The site on this bacterial nucleotidyltransferase poses a mixed chemical problem. Its strands and loops place greasy side chains among charged ones, so a binder has to cover nonpolar surface without stripping water from charges that it cannot pair.

Target sequence: MVAHPGSARAARTARRLSPPRPALVEAHADGTPRRINRQGVGIVREEWRVVDRWWTEEPVHRRYFDVVLETGENAVVYRDDDAGSWFTQRA

Starting minibinder, 91 residues: GLMRDLLRVERRFLRTGDIDRTLAELERLAEKYPFMRVVQAVRDPETGGWYVVVEVRDRRGNRVRIAVLKPDPNPEYDISPSSARDYRRRR

In silico complex, binder last:
Amino acid sequence: MVAHPGSARAARTARRLSPPRPALVEAHADGTPRRINRQGVGIVREEWRVVDRWWTEEPVHRRYFDVVLETGENAVVYRDDDAGSWFTQRA
Amino acid sequence: GLMRDLLRVERRFLRTGDIDRTLAELERLAEKYPFMRVVQAVRDPETGGWYVVVEVRDRRGNRVRIAVLKPDPNPEYDISPSSARDYRRRR
Repeated sequence: MVAHPGSARAARTARRLSPPRPALVEAHADGTPRRINRQGVGIVREEWRVVDRWWTEEPVHRRYFDVVLETGENAVVYRDDDAGSWFTQRA
Repeated sequence: GLMRDLLRVERRFLRTGDIDRTLAELERLAEKYPFMRVVQAVRDPETGGWYVVVEVRDRRGNRVRIAVLKPDPNPEYDISPSSARDYRRRR
């Protein structure tokens, strides 16, 4: 292991996201978003899941997507896997 | 299992504040659970606390990110990693 460059580039520091806002999302059969607030999704750049607060009585389970909309804008959205509702968050 | 081991890691950090030991423990867990790796280990400049996130691949190949430490368990905008490349082990 070497601290190199990319070492490079120091891993990004943690960032506070804006509070989530409800979003209207149409999804494909596999659950990936097709349209977010009436804007089409062009590319899904990343997909991941989040497990947080699992040691508490209010666990968080989310499926996140980092997308590029057909407008060219970037967006981060997630689905609350327990409630089935969708939200946007800005970096 | 993994979640019990992660709870133990979290609880030790809360008692000791020793991030270097915590990361070393997580590296040992990554040897025990080869589908797990540390993906974020950064200090929150606003609170001084640590965000530590691991990522596992589940049986279906999904990327599942699990928050191990965060400086404030309640505010949602404090916890979401923006990239899998936030953490690089350095020597």

All structures and binding changes here come from a computational model that judges predicted interfaces, and none is measured. Each design is made from, and compared with, the baseline, meaning the best design so far.

## Design 1: I66T

Basically, I66T pushes predicted binding downward. Threonine puts a smaller, more polar side chain on the binder's third strand. Neither this design nor the start can be placed reliably on the target, so contacts cannot explain the drop.

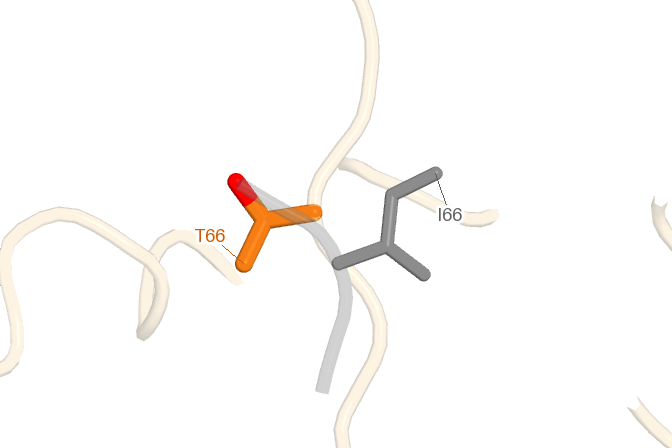
I66T, with the old binder laid onto the new pose, the old side chain gray and the new one orange; target residues, blue in close-ups, are too distant to be drawn. Only one of the repeated predictions is pictured each time, with dashes for its possible hydrogen bonds; the text goes by what most predictions agree on, which may be fewer bonds.

## Design 2: R65P

R65P appears detrimental to modelled binding. The docking remains uncertain, but proline lacks a backbone NH and generally suits strands poorly, so it may disturb the binder's third strand.

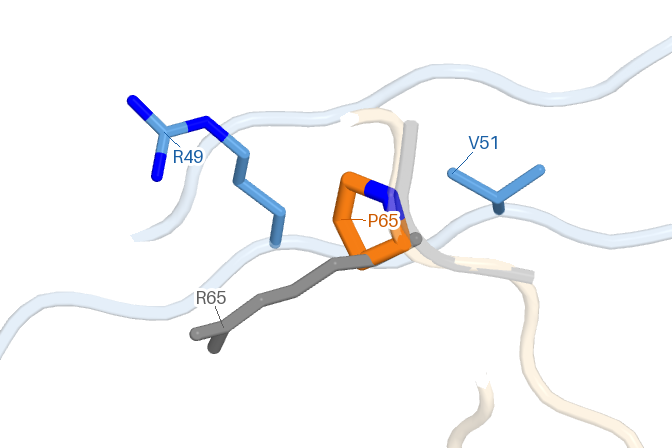
R65P near target R49 and V51, with the old binder laid onto the new pose.

## Design 3: K70Y and R89L

K70Y with R89L may render the binder less potent than the baseline, by prediction. A loop and the third helix each lose a positive charge. With no dependable pose and two simultaneous mutations, the cause stays open.

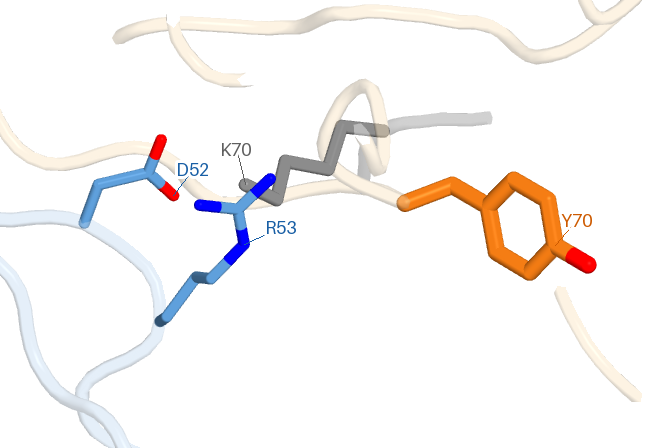
K70Y beside target D52 and R53.

## Design 4: R90G

Computed binding after R90G is about the same. Removing a long, charged side chain from the end of the third helix leaves the binder's placement unresolved.

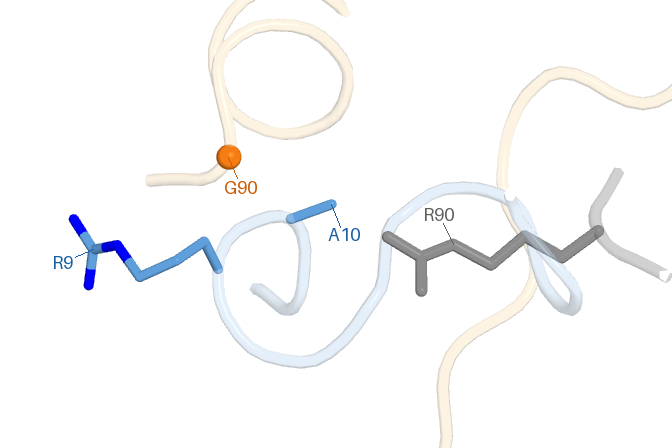
R90G near target R9 and A10, with the old binder overlaid on the new pose.

## Design 5: R63L and R89M

For the R63L and R89M variant, the predicted affinity declines. Arginines in the third strand and third helix both become nonpolar, but there are no trustworthy contacts to show which change matters.

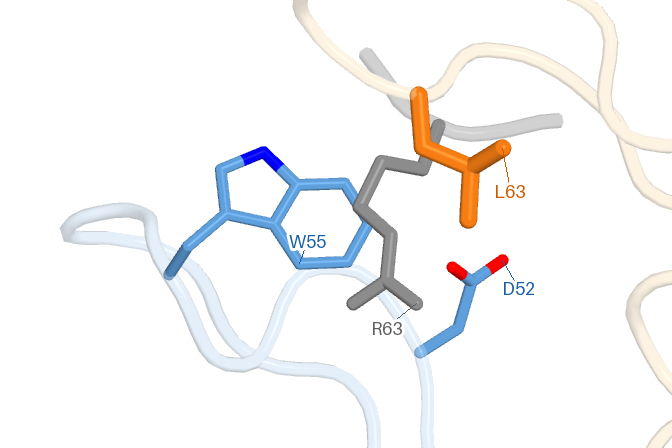
R63L near target D52 and W55, with the old binder overlaid on the new pose.

## Design 6: S83D

For binding to the target, S83D is predicted to be neutral. The third helix trades a hydroxyl for a negative charge, and the binder still has no settled position.

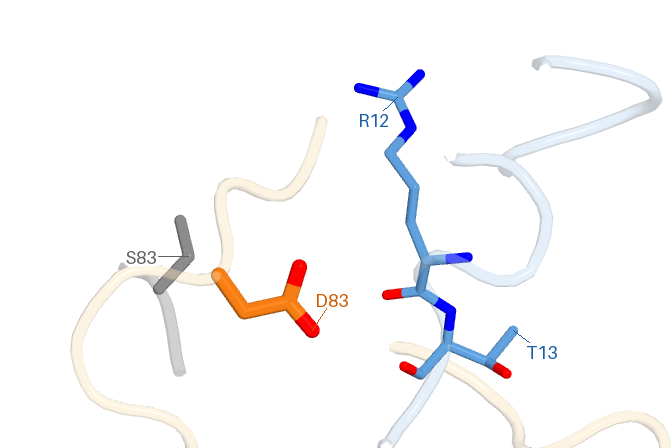
S83D beside target R12 and T13.

## Design 7: Q40N and D86E

Q40N with D86E basically moves expected binding nowhere. An amide on the first strand shortens and an acid on the third helix lengthens, again without a reliable pose. The starting design remains the baseline.

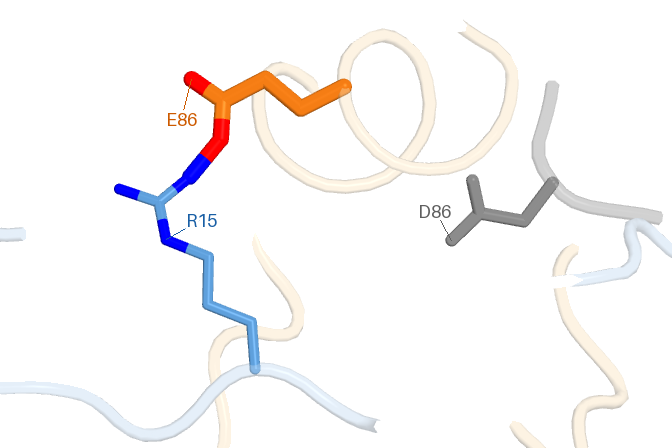
D86E near target R15, with the old binder laid onto the new pose.

## Design 8: E10R

E10R appears highly beneficial to predicted binding. Where the glutamate version has no clear placement, R10 on the binder's first helix now rests against target W55. Arginine's flat, positive end generally suits an electron-rich indole ring better than a carboxylate does, which plausibly helps seat the binder. This design becomes the baseline.

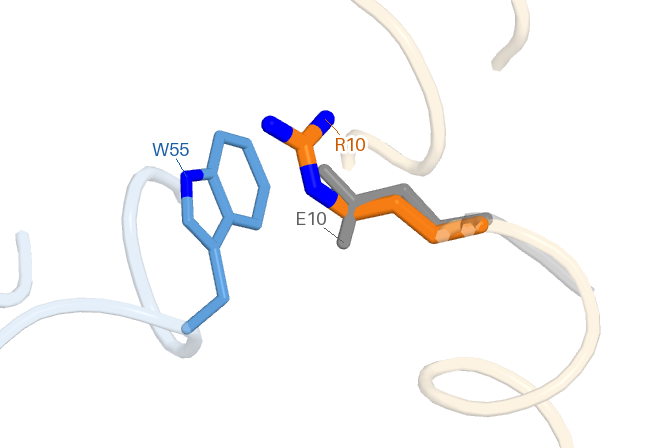
E10R beside target W55.

## Design 9: A67P

A67P may leave the binder about as potent as the baseline, according to the model. On the third strand, binder A67 makes a backbone hydrogen bond with target V51, touches target D52 and hydrogen bonds through its backbone to target W54. Proline keeps the last two contacts but loses the first, consistent with its missing NH.

The binder also shifts, parting its I66 from target V51 and bringing its V42 against target A11, which may partly compensate. The baseline keeps alanine.

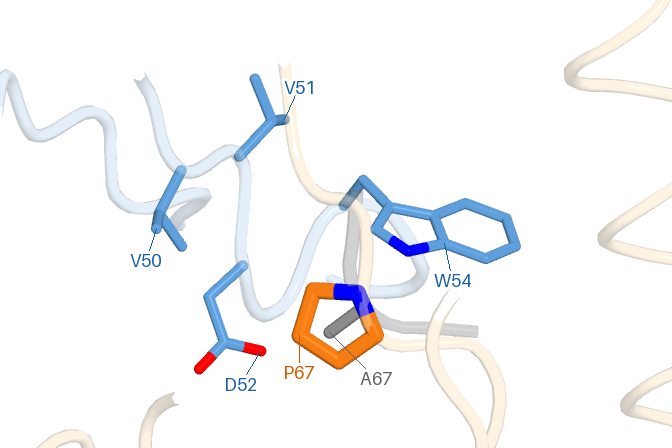
A67P among target V50, V51, D52 and W54.

## Design 10: R90S

Predicted binding after R90S is essentially the same. Binder R90 has no consistent partner in this baseline, whereas serine lies against target R12. That contact seems to add little, and the mutation is not kept.

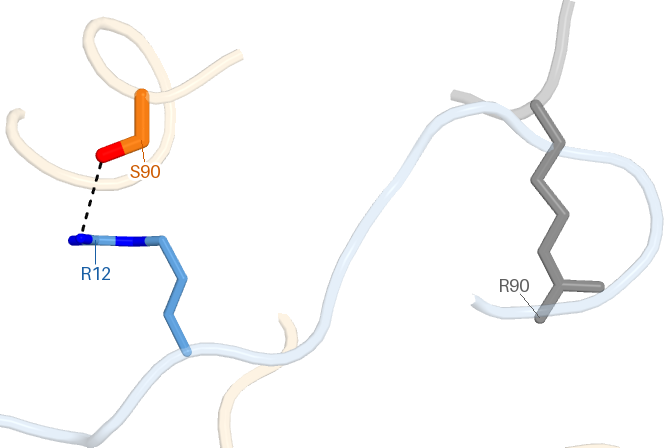
R90S near target R12, with the old binder overlaid on the new pose.

## Design 11: V64D

For the V64D variant, the computed affinity declines sharply. On the third strand, binder V64 packs against target R49, and aspartate replaces that packing with a salt bridge. Binder R65 also gains a salt bridge to target E46, while binder R63 loses contact with target W48.

New charge pairs therefore do not guarantee a better design. Aspartate is costly to dehydrate and is a poor strand former, and either penalty could outweigh them. The baseline stands.

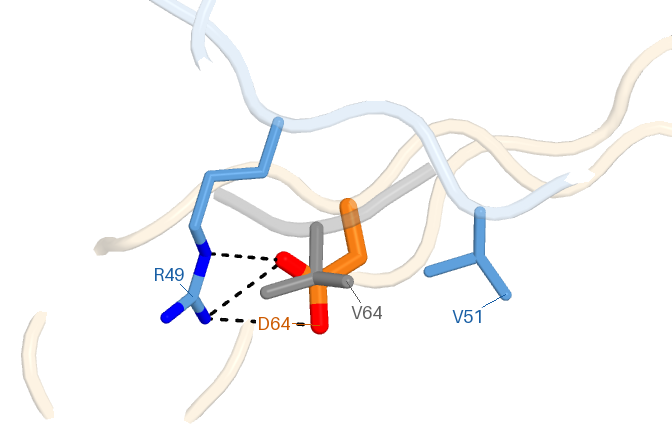
V64D beside target R49 and V51.

## Design 12: V64T and R65F

For binding to the target, V64T with R65F is predicted to be strongly beneficial. Threonine lies against target R49 as valine does and, unlike aspartate, keeps the uncharged, branched shape that strands favor. Phenylalanine takes over arginine's packing against target W48 and retains the backbone hydrogen bonds to target R49 and V51.

The pose adjusts, adding a hydrogen bond from the backbone of binder I79 to target W48 and a salt bridge from binder R85 to target E46. Binder N62, R63 and Y77 lose contacts with target R49, W48 and R16, respectively. An aromatic ring may fit this tryptophan better, but neither mutation is tested alone, so the credit belongs to the pair. Both join E10R in the baseline.

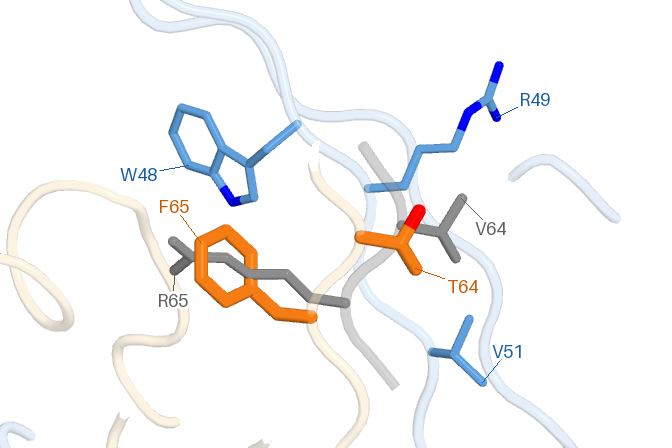
V64T and R65F alongside target W48, R49 and V51.

## Design 13: R43Q

Basically, R43Q pushes modelled binding neither up nor down. This first-strand position only grazes the target, at R12 before and T13 after. The backbone of binder P73 gains a hydrogen bond to target R53, while binder D44 and E46 lose their salt bridges to target R16. These changes may offset each other, and the mutation is set aside.

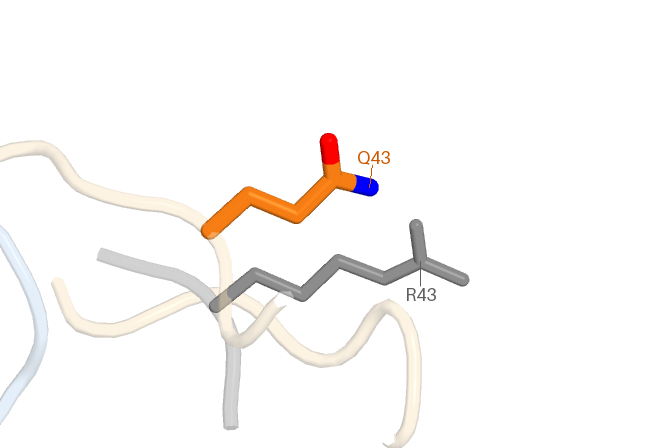
R43Q, with no target residue near enough to be drawn.

## Design 14: L6M

L6M appears inconsequential for predicted binding. Leucine and methionine both reach from the first helix to target W54, suggesting that either nonpolar chain can cover the ring. Binder V42 loses contact with target T13 at no evident cost. Leucine stays.

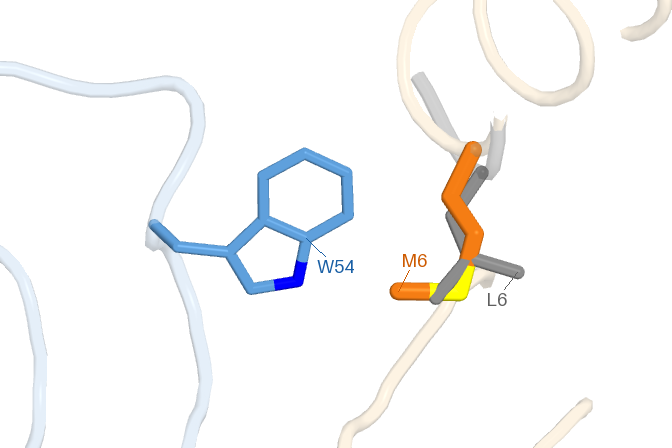
L6M beside target W54.

## Design 15: K70A and D86H

K70A with D86H is expected to leave the binder about as potent as the baseline. Two salt bridges disappear, from binder K70 to target D52 and from binder D86 to target R15. The alanine touches target W55 instead, and the histidine finds no stable partner.

Binder Y51 leaves target A14 and, along with binder N74, hydrogen bonds to target D52, while binder Y77 bonds to target R16. These replacements may make up for the lost charge pairs. Neither mutation is carried forward.

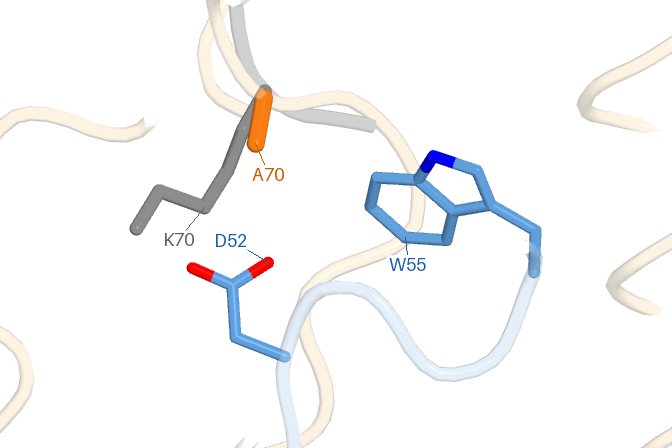
K70A beside target D52 and W55.

## Design 16: R63M

Modelled binding after R63M is much the same. Methionine gives up the salt bridge to target E46 but preserves the backbone hydrogen bond with target R49. In this baseline, the position seems to depend little on its charge. Arginine is retained.

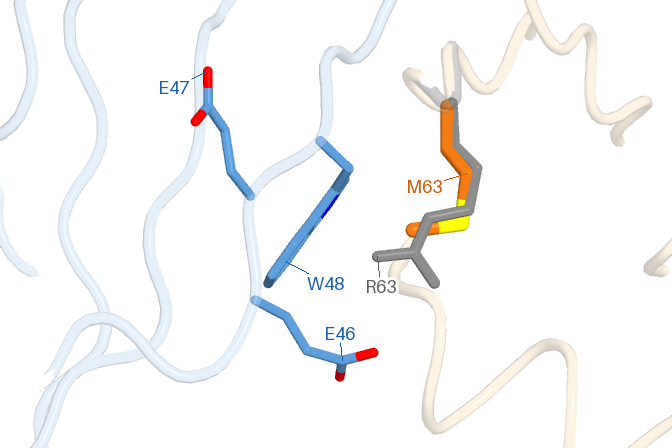
R63M near target E46, E47 and W48.

## Design 17: K70R

For the K70R variant, the predicted affinity holds steady. Arginine keeps the binder loop's packing and salt bridge with target D52 and also reaches target W55, but it comes close to the positive target R53. Repulsion may cancel the added contact, or the position may simply be tolerant, as design 15 suggests. The baseline is unchanged.

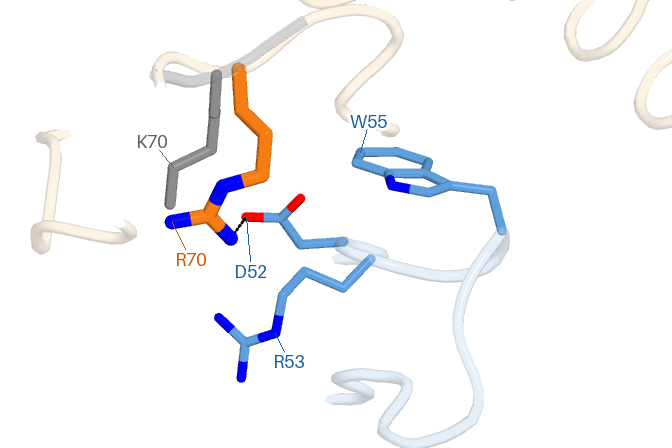
K70R among target D52, R53 and W55.

## Design 18: G48D and R90S

For computed binding, G48D with R90S is neutral. Binder position 48, on the second strand, has no lasting target contact as either residue. At binder position 90, arginine's packing against target A11 gives way to serine's light brush with target G6 and R12. Both positions look peripheral, and neither mutation is kept.

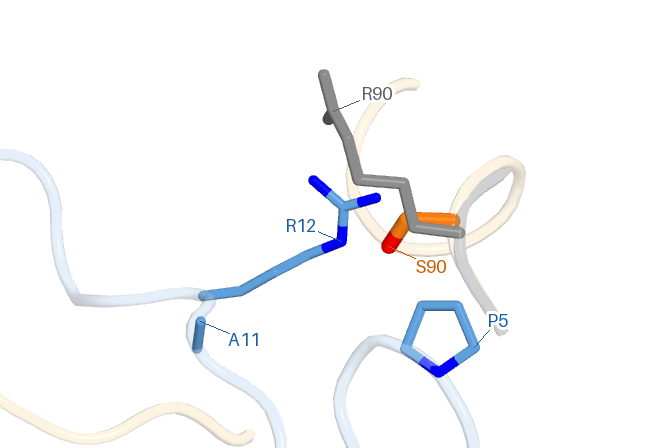
R90S near target P5, A11 and R12.

## Design 19: S80F

Basically, S80F pushes predicted binding downward. The small serine in this binder loop sits against target W48, whereas phenylalanine only skims it. The binder shifts, and its R63 gains a hydrogen bond to the backbone of target E47. However, binder V42 loses its packing with target R12, and binder D44 and E76 lose salt bridges to target R16 and R62, respectively. The ring is probably too bulky for the original arrangement, and serine stays.

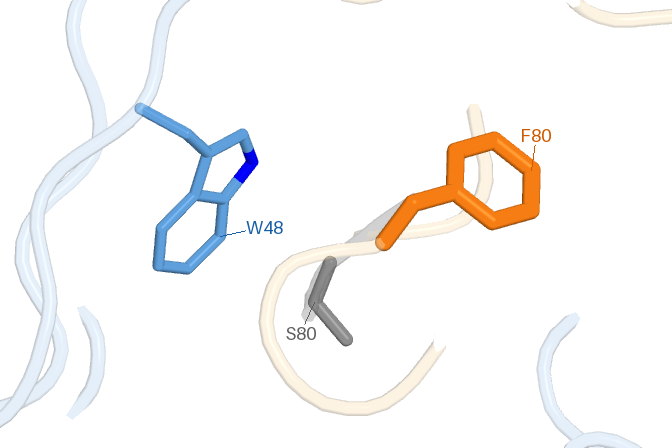
S80F beside target W48.

## What this target wants

The best design overall is design 12, which carries E10R, V64T and R65F. It has a confidently modelled interface and is predicted to bind far better than the start.

Final sequence: GLMRDLLRVRRRFLRTGDIDRTLAELERLAEKYPFMRVVQAVRDPETGGWYVVVEVRDRRGNRTFIAVLKPDPNPEYDISPSSARDYRRRR

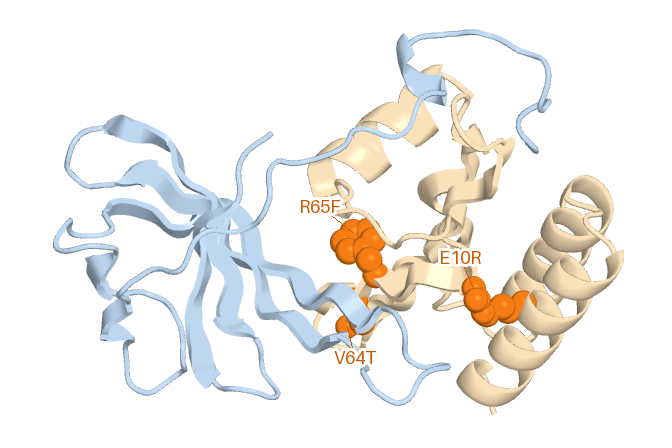
The whole final complex, with the target pale blue, the binder pale orange and the side chains that differ from the start as orange spheres.

The predictions favor a binder that pairs a strand with the target's backbone and covers the nearby tryptophans. Binder positions 63, 65 and 67 supply the backbone hydrogen bonds to target R49 and V51. Arginine is preferred over glutamate at binder position 10, against target W55, while nonpolar binder M3, L6, L7 and I66 cover target W54. Binder T64 and F65 are favored as a pair, setting an uncharged, branched side chain against target R49 and an aromatic ring against target W48.

Around this center, the binder's acidic D44, E46, E76, D78 and D86 meet target arginines, although several salt bridges can be lost with little predicted effect. Binder positions 43 and 90 accept smaller polar residues, and position 6 accepts methionine.

The predictions argue against aspartate at binder position 64, even with its salt bridge, and against a bulky ring at position 80. They also disfavor proline at 65 and threonine at 66, though those comparisons lack a reliable pose. Overall, they favor an intact strand and well-fitted tryptophan contacts over simply adding charge pairs.